# Nanobody substitutions against a Cubilin homolog CUB domain

The target is a CUB domain of the Cubilin homolog from Drosophila melanogaster.

Target sequence: LQGRVHLSQSADCNIIIRAPPNYTLSLYYTELIFGTYDCEMENLEVFDRTNRSLQRVCSFVDMGKSLFSNANELRLQMKTGSYLTSLDLTYLAS

Starting nanobody, numbered sequentially along the chain: QVQLQESGGGLVQAGGSLRLSCAKSGREYKILLIGWFRQAPGKEREFVAAIYVKNDRTNYADSVKGRFTILRDKGMNTAYLQMNSLEPEDTAVYYCAAQGYSLIFGDFSTFWGQGTQVTVSS

Here is the predicted structure of the unmutated complex.
């Protein structure tokens, strides 16, 4: 099972990716653009169901990274300080 | 459409130096960041260095700090990666990348070069 998340010029938001029980989610970041080079101000942070931070990624530096989780539900929290943002990722439930 | 072309790769002995160049062409996008990534066989692509065009701030992977320097020609469409004190672990395909936006098209994009091989022999 695969899917895509694409956000452009977005405000701060939360996205929930949920797969069936016994599946685990993997994320592949294909585009990470936050208009500043300030990872404290602008980033994407990924949490599991217990609200534990699994990964934080930011513009350019983390392009090409993956997340291999042991979870069937992830919450992606995007924090942006500008409208010069673009996020694109694919997810795989397996 | 933005095009990136790397040059300057090759074979070099450990302790040696190379300078990579990345020529940018195309005019539809205002470039925000330019940088370099590398990928060794069987590994994920990893960040090497970046320069923010607006203020020339730089960022380096810990593994290359003090040995590599990213530069750009402010009047030209060229970025450079000066690589000194090269080690066998630096062997990889090096990719130039840039991120930008277009007010005309209303979108953001990342552009990649085709890669240039750097091989460091002991």

Every structure and effect described here comes from a computed prediction of the interface, not from measurement.

## Trial 1: T110S

With T110S in CDR3, the modelled interaction gets stronger. The binder's Thr110 hydrogen-bonds to target Glu31 through both backbone and side chain, and lies against target Met63. Serine keeps the hydroxyl and all of these contacts, so they do not explain the gain, though the methyl group appears dispensable. This variant becomes the running best.

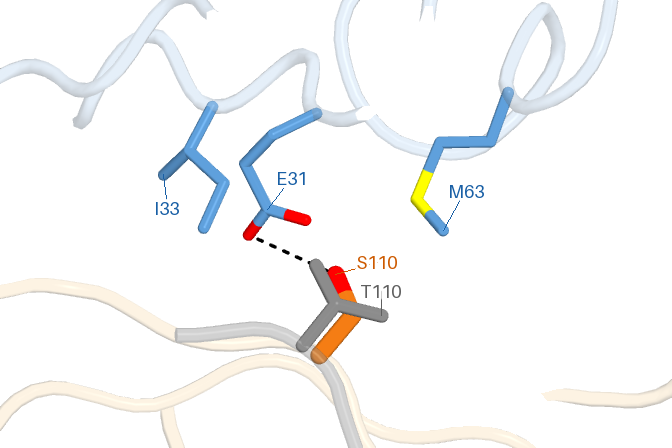
T110S beside target Glu31, Ile33 and Met63, with the old side chain in gray, the new one in orange and target residues in blue. Throughout, dashed lines are the polar contacts of just the one model drawn; only those that persist from model to model count as bonds in the text.

## Trial 2: Q99V

Q99V, also in CDR3, is predicted to be very harmful. In the running best, Gln99 hydrogen-bonds to the target's Leu32 backbone and Tyr37, while resting against target Ile33, Phe60 and Met63. With valine, the complex cannot be modelled reliably. A short, nonpolar side chain has neither glutamine's reach nor its amide, which probably accounts for the loss.

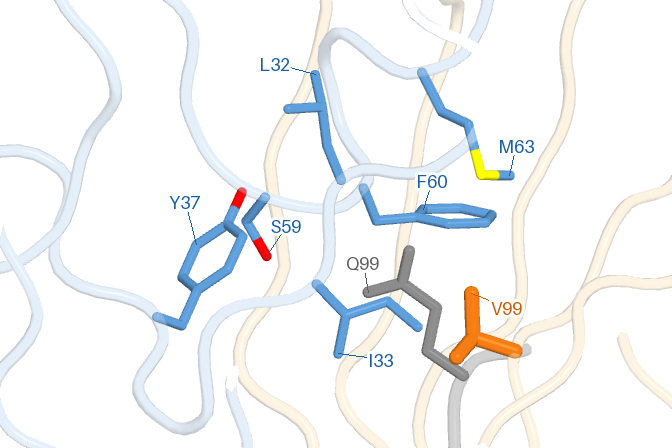
Q99V among target Leu32, Ile33, Tyr37, Ser59, Phe60 and Met63.

## Trial 3: G35N, R57I and G106Q

Together, G35N, R57I and G106Q are expected to hurt badly. All start at the margins of contact: Gly35 in CDR1 grazes target Phe60, Arg57 in CDR2 target Thr36 and Tyr37, and Gly106 in CDR3 target Gln9. The variant has no dependable placement. Replacing glycine can crowd neighbours or restrict the backbone, but no single substitution can be blamed.

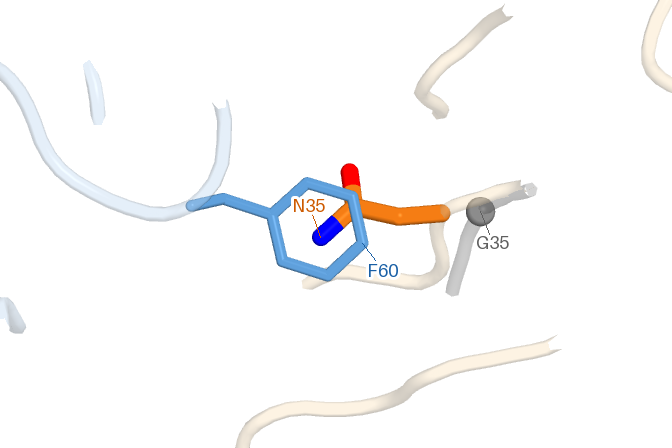
G35N near target Phe60, with the variant overlaid on the earlier design's pose.

## Trial 4: Y52M

Y52M in CDR2 makes the modelled interaction much weaker. The binder's Tyr52 sits against Tyr37 in a target loop, and with methionine the binding arrangement becomes uncertain. Methionine is hydrophobic but flexible, so it may be a poor replacement for a flat ring meeting another ring.

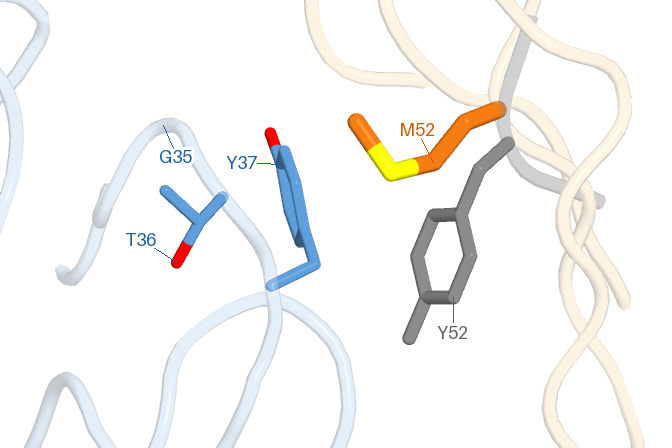
Y52M beside target Gly35, Thr36 and Tyr37.

## Trial 5: L32M

L32M in CDR1 is expected to hurt greatly. The binder's Leu32 also leans on target Tyr37, and the methionine variant yields no trustworthy complex. Exchanging a branched hydrophobic side chain for an unbranched one is usually mild, and the contacts do not explain so large an effect in this background.

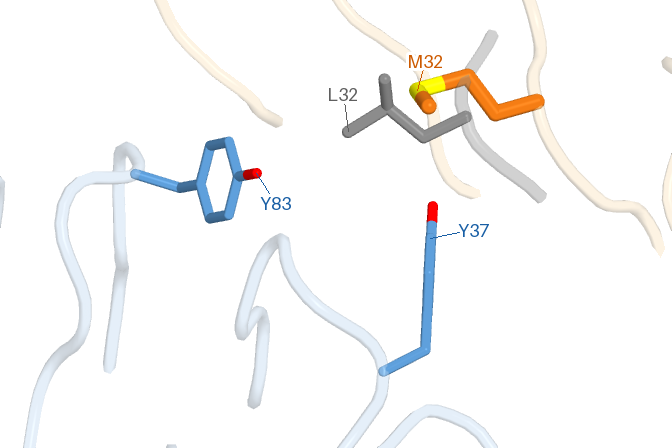
L32M with target Tyr37 and Tyr83.

## Trial 6: I34M, Y52M and S109I

Combining I34M, Y52M and S109I is predicted to be very harmful. The binder's Ile34 in CDR1 has no consistent target contact, Tyr52 meets target Tyr37, and Ser109 in CDR3 only brushes target Glu31 and Ile33. The variant cannot be positioned with confidence. Y52M is damaging by itself, so all we learn about the other substitutions is that they do not rescue it.

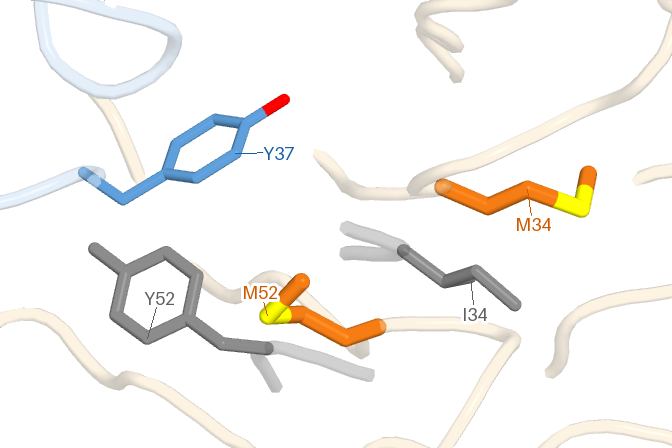
Y52M and I34M, shown with target Tyr37.

## Trial 7: K30S

K30S in CDR1 is predicted to be harmless, with no clear benefit either. Neither lysine nor serine keeps a regular contact with the target, which may explain the tolerance. Elsewhere, a hydrogen bond from the binder's Ser110 to target Glu31 disappears at no evident cost. The running best keeps Lys30.

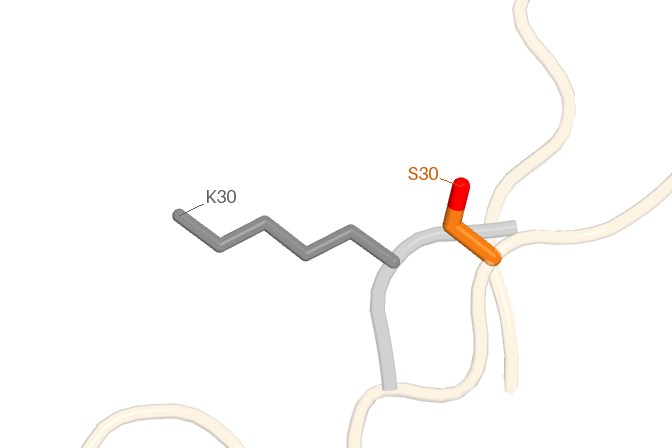
K30S, with no target residue close enough to be drawn.

## Trial 8: Y52T

The modelled interaction gets far weaker with Y52T. Threonine retains a hydroxyl, but is probably too short to replace the binder tyrosine's contact with target Tyr37, and no convincing complex emerges. Read with Y52M, this suggests that neither a small polar group nor a flexible hydrophobic chain stands in for the aromatic ring.

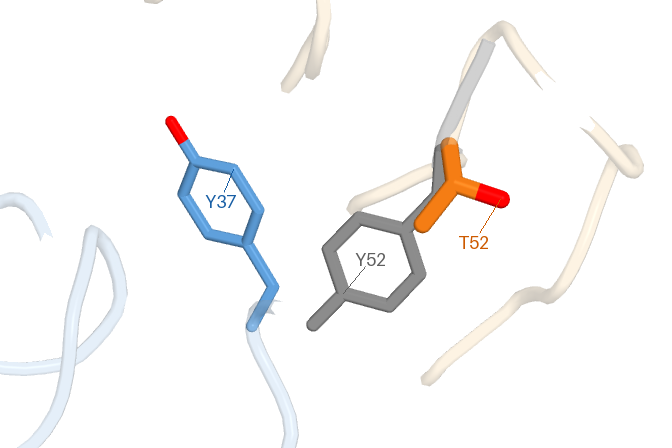
Y52T near target Tyr37, superimposed on the earlier design's pose.

## Trial 9: N59D, S109W and S110A

N59D, S109W and S110A are jointly expected to hurt severely. The binder's Asn59 in CDR2 skims target Val61, Ser109 skims target Glu31 and Ile33, and Ser110 bonds to that glutamate and touches target Met63. The variant's placement is unreliable. Added negative charge, the bulk of tryptophan and the loss of the Ser110 hydroxyl are all possible causes, which this trial cannot separate.

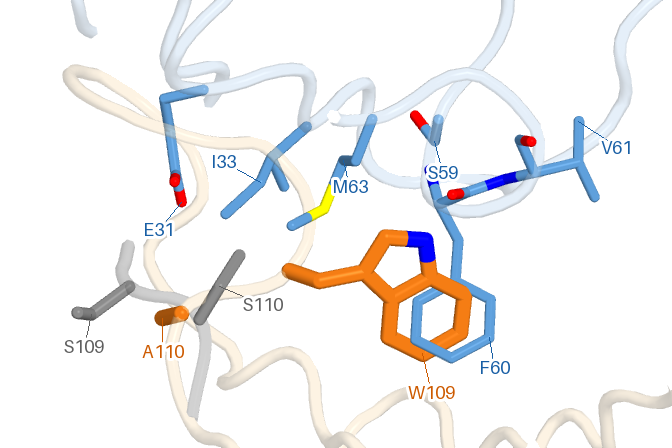
S110A and S109W on the earlier design's pose, with target Glu31, Ile33, Ser59, Phe60, Val61 and Met63.

## Trial 10: F108Y

F108Y in CDR3 is predicted to be highly harmful. The binder's Phe108 lies on a patch formed by target Ile33, Leu84, Thr85 and Ser86, mostly strand residues. Tyrosine adds only a hydroxyl, yet leaves the complex poorly defined. The patch may lack room for a longer side chain, or may bury the hydroxyl without offering it a partner.

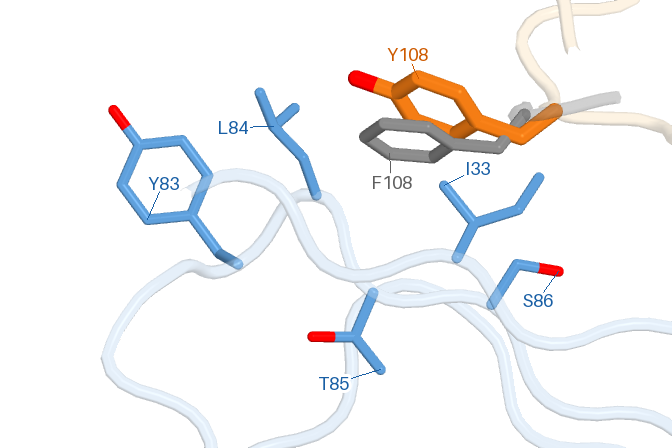
F108Y against target Ile33, Tyr83, Leu84, Thr85 and Ser86.

## Trial 11: Y52L, F108K and S110D

With Y52L, F108K and S110D, the modelled interaction weakens sharply. The binder gives up its ring beside target Tyr37, its ring on the target's Ile33 and Leu84 patch, and its hydroxyl at target Glu31. No credible arrangement is found. Lysine would bring charge to a largely nonpolar contact and aspartate could repel the glutamate, though their individual effects are unknown.

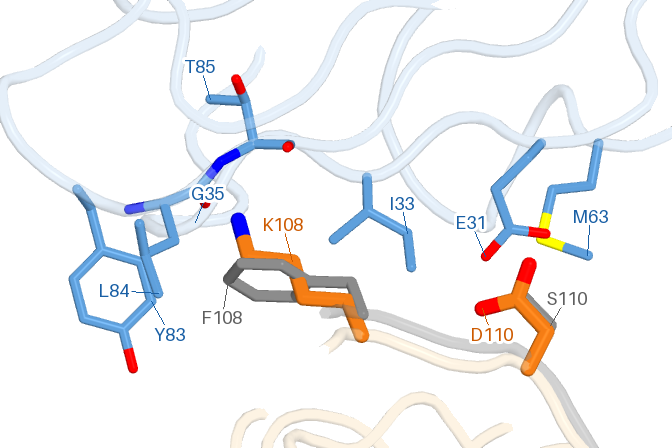
F108K and S110D overlaid on the earlier design's pose, near target Glu31, Ile33, Met63, Tyr83, Leu84 and Thr85.

## Trial 12: G35S, R57K and A98V

The set G35S, R57K and A98V is expected to hurt considerably. The binder's Gly35 and its CDR3 residue Ala98 lightly touch target Phe60, while Arg57 grazes target Thr36 and Tyr37. The resulting model is too uncertain to read contacts from. As in trial 3, positions 35 and 57 change together, so crowding near Phe60 cannot be distinguished from the loss of arginine.

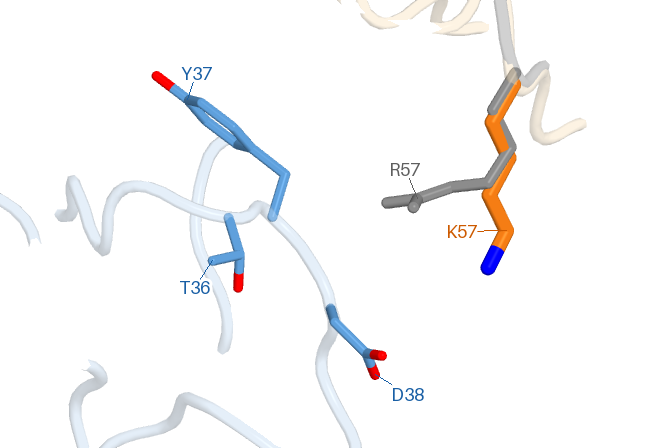
R57K by target Thr36, Tyr37 and Asp38, laid over the earlier design's pose.

## Trial 13: Q99M

Q99M leaves the modelled interaction much weaker. Methionine roughly matches glutamine in length and could in principle cover target Ile33, Phe60 and Met63, but it cannot reproduce the amide's hydrogen bonds to the target's Leu32 backbone and Tyr37. The variant has no well-supported binding mode. Together with Q99V, this suggests that the site needs polar chemistry as well as reach.

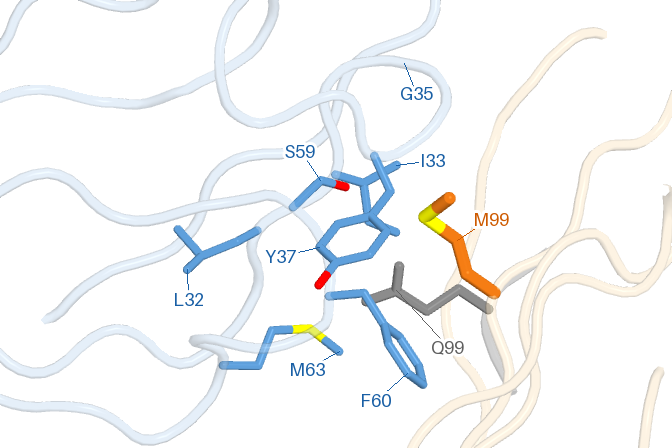
Q99M surrounded by target Leu32, Ile33, Gly35, Tyr37, Ser59, Phe60 and Met63.

## Trial 14: L32I, Y52K and A97L

As a group, L32I, Y52K and A97L are predicted to be very harmful. The binder's Leu32 and Tyr52 both contact target Tyr37, and Ala97 in CDR3 sits against target Phe60. The variant cannot be placed reliably. Losing Tyr52 may be enough, given the earlier trials, although leucine could also overfill the space beside Phe60.

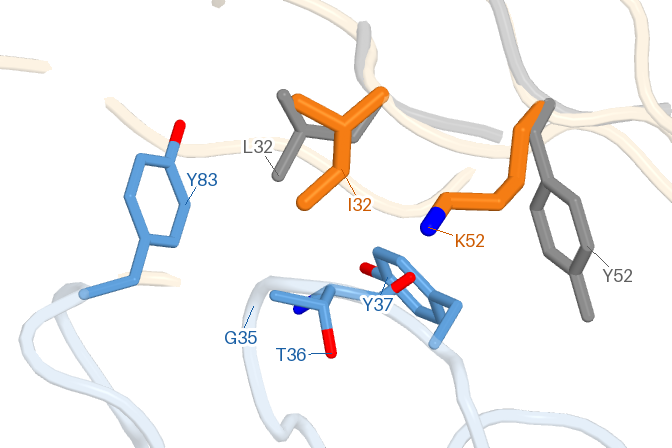
Y52K and L32I on the earlier design's pose, with target Gly35, Thr36, Tyr37 and Tyr83.

## Trial 15: L32M, L33I and F108L

With L32M, L33I and F108L, the modelled interaction gets much stronger. Each new residue keeps its predecessor's partners. In CDR1, Met32 contacts target Tyr37, and the binder's Ile33 contacts target Tyr37 and Phe60. In CDR3, Leu108 covers target Ile33, Leu84, Thr85 and Ser86.

The contacts change elsewhere. The binder's framework Phe37 and its Ala97 now reach target Met63, Ser110 loses touch with that methionine, and Gln99 gains a hydrogen bond to target Ser59. Reshaping the hydrophobic side chains may let the whole surface seat more closely.

No substitution earns the credit alone. L32M by itself is strongly unfavorable in trial 5, so its effect may depend on its companions, or they may simply outweigh it. All three carry forward in the new running best.

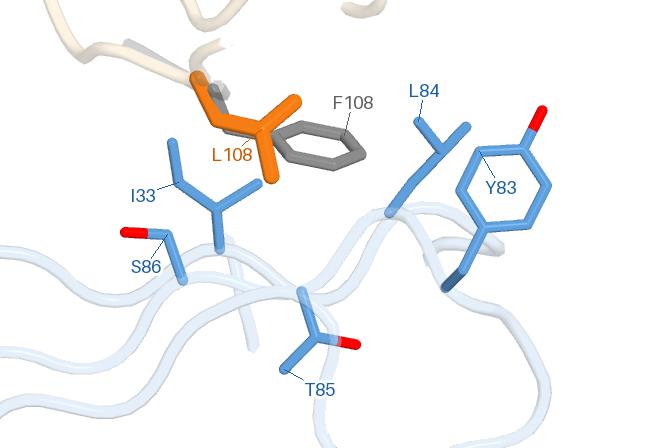
F108L against target Ile33, Tyr83, Leu84, Thr85 and Ser86.

## Trial 16: Q99V

On the new running best, Q99V is again expected to hurt greatly. This time the complex can be interpreted. Valine still touches target Ile33 and Phe60, but loses target Met63 and the hydrogen bonds to the target's Leu32 backbone, Tyr37 and Ser59.

The losses spread: the binder's Met32 and Ile33 part from target Tyr37, and its Phe37 from target Val61. Gln99 therefore seems to hold neighbouring contacts in place as well as making its own.

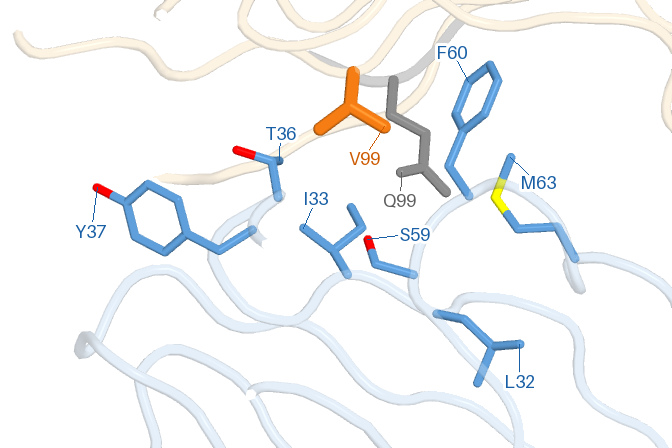
Q99V with target Leu32, Ile33, Thr36, Tyr37, Ser59, Phe60 and Met63.

## Trial 17: I33V

I33V in the binder's CDR1 leaves the modelled interaction about the same. Valine is a carbon smaller than isoleucine but shares its branching next to the backbone, and it still meets target Tyr37 and Phe60. The extra carbon apparently contributes little. The running best keeps Ile33.

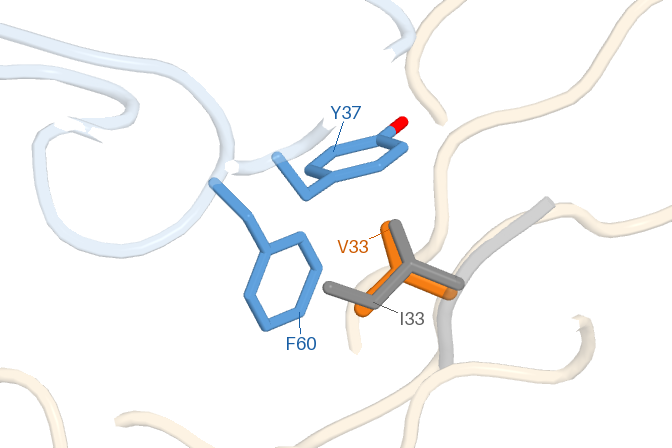
I33V beside target Tyr37 and Phe60.

## Trial 18: N59S, L108F and S110Y

N59S, L108F and S110Y together are predicted to be severely harmful. The binder's Asn59 has only a glancing contact with target Val61, Leu108 covers the patch around target Ile33 and Leu84, and Ser110 hydrogen-bonds to target Glu31. The variant gives no dependable complex. Tyrosine may be too large at position 110, and phenylalanine may suit the altered interface less well, but neither idea is tested separately.

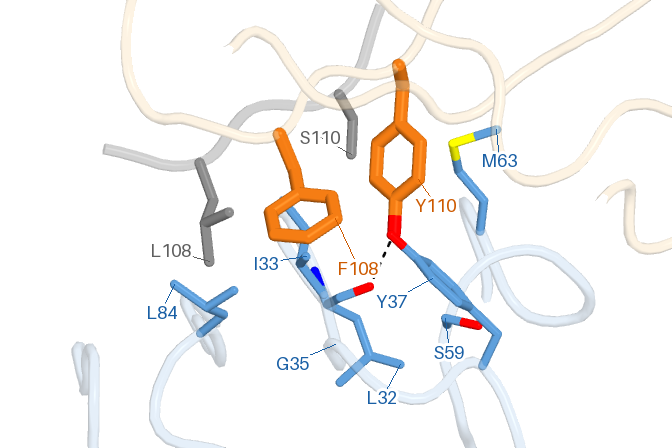
L108F and S110Y among target Leu32, Ile33, Gly35, Tyr37, Ser59, Met63 and Leu84.

## The final design and the target's preferences

The overall best design comes from trial 15 and carries L32M, L33I, F108L and T110S. Its interface is modelled with confidence, and its predicted interaction is much stronger than that of the starting nanobody.

Final sequence: QVQLQESGGGLVQAGGSLRLSCAKSGREYKIMIIGWFRQAPGKEREFVAAIYVKNDRTNYADSVKGRFTILRDKGMNTAYLQMNSLEPEDTAVYYCAAQGYSLIFGDLSSFWGQGTQVTVSS

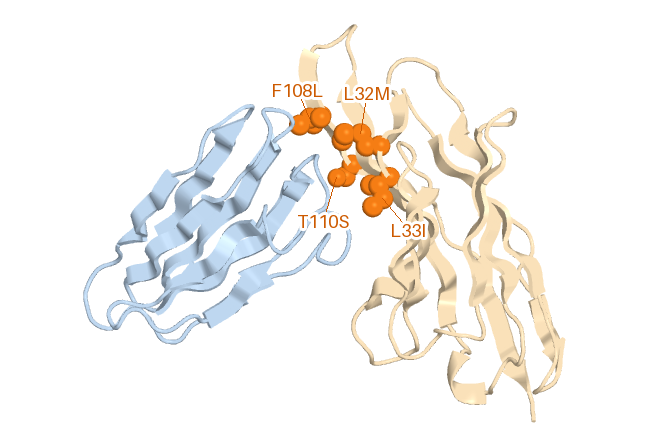
The whole final complex, with the target in pale blue, the binder in pale orange and side chains that differ from the start as orange spheres.

The predictions favor hydrophobic cover for the target's loop residues Phe60, Val61 and Met63. The binder's framework Phe37, Phe47 and Trp112 share this work with the small Ala50 and Ala97, though none is varied alone. Next to them, binder position 99 favors glutamine, whose amide bonds to the target's Leu32 backbone, Tyr37 and Ser59.

Around target Tyr37, the favored binder has tyrosine at 52, isoleucine or valine at 33, and methionine at 32 when accompanied by Ile33 and Leu108. Its Arg57 also hydrogen-bonds to the backbone of that target tyrosine. On the patch at target Ile33 and Leu84, the best combination uses a nonpolar leucine at binder position 108, while serine at 110 offers target Glu31 a small hydrogen-bonding partner.

The predictions argue against hydrophobic replacements for the binder's Gln99, nonaromatic replacements for Tyr52, tyrosine at 108 and L32M on its own. With less certainty, since the evidence comes from combined substitutions, they also discourage charge at binder positions 108 and 110, bulk at 109 and 110, and larger side chains at 35, 97 and 98 beside target Phe60.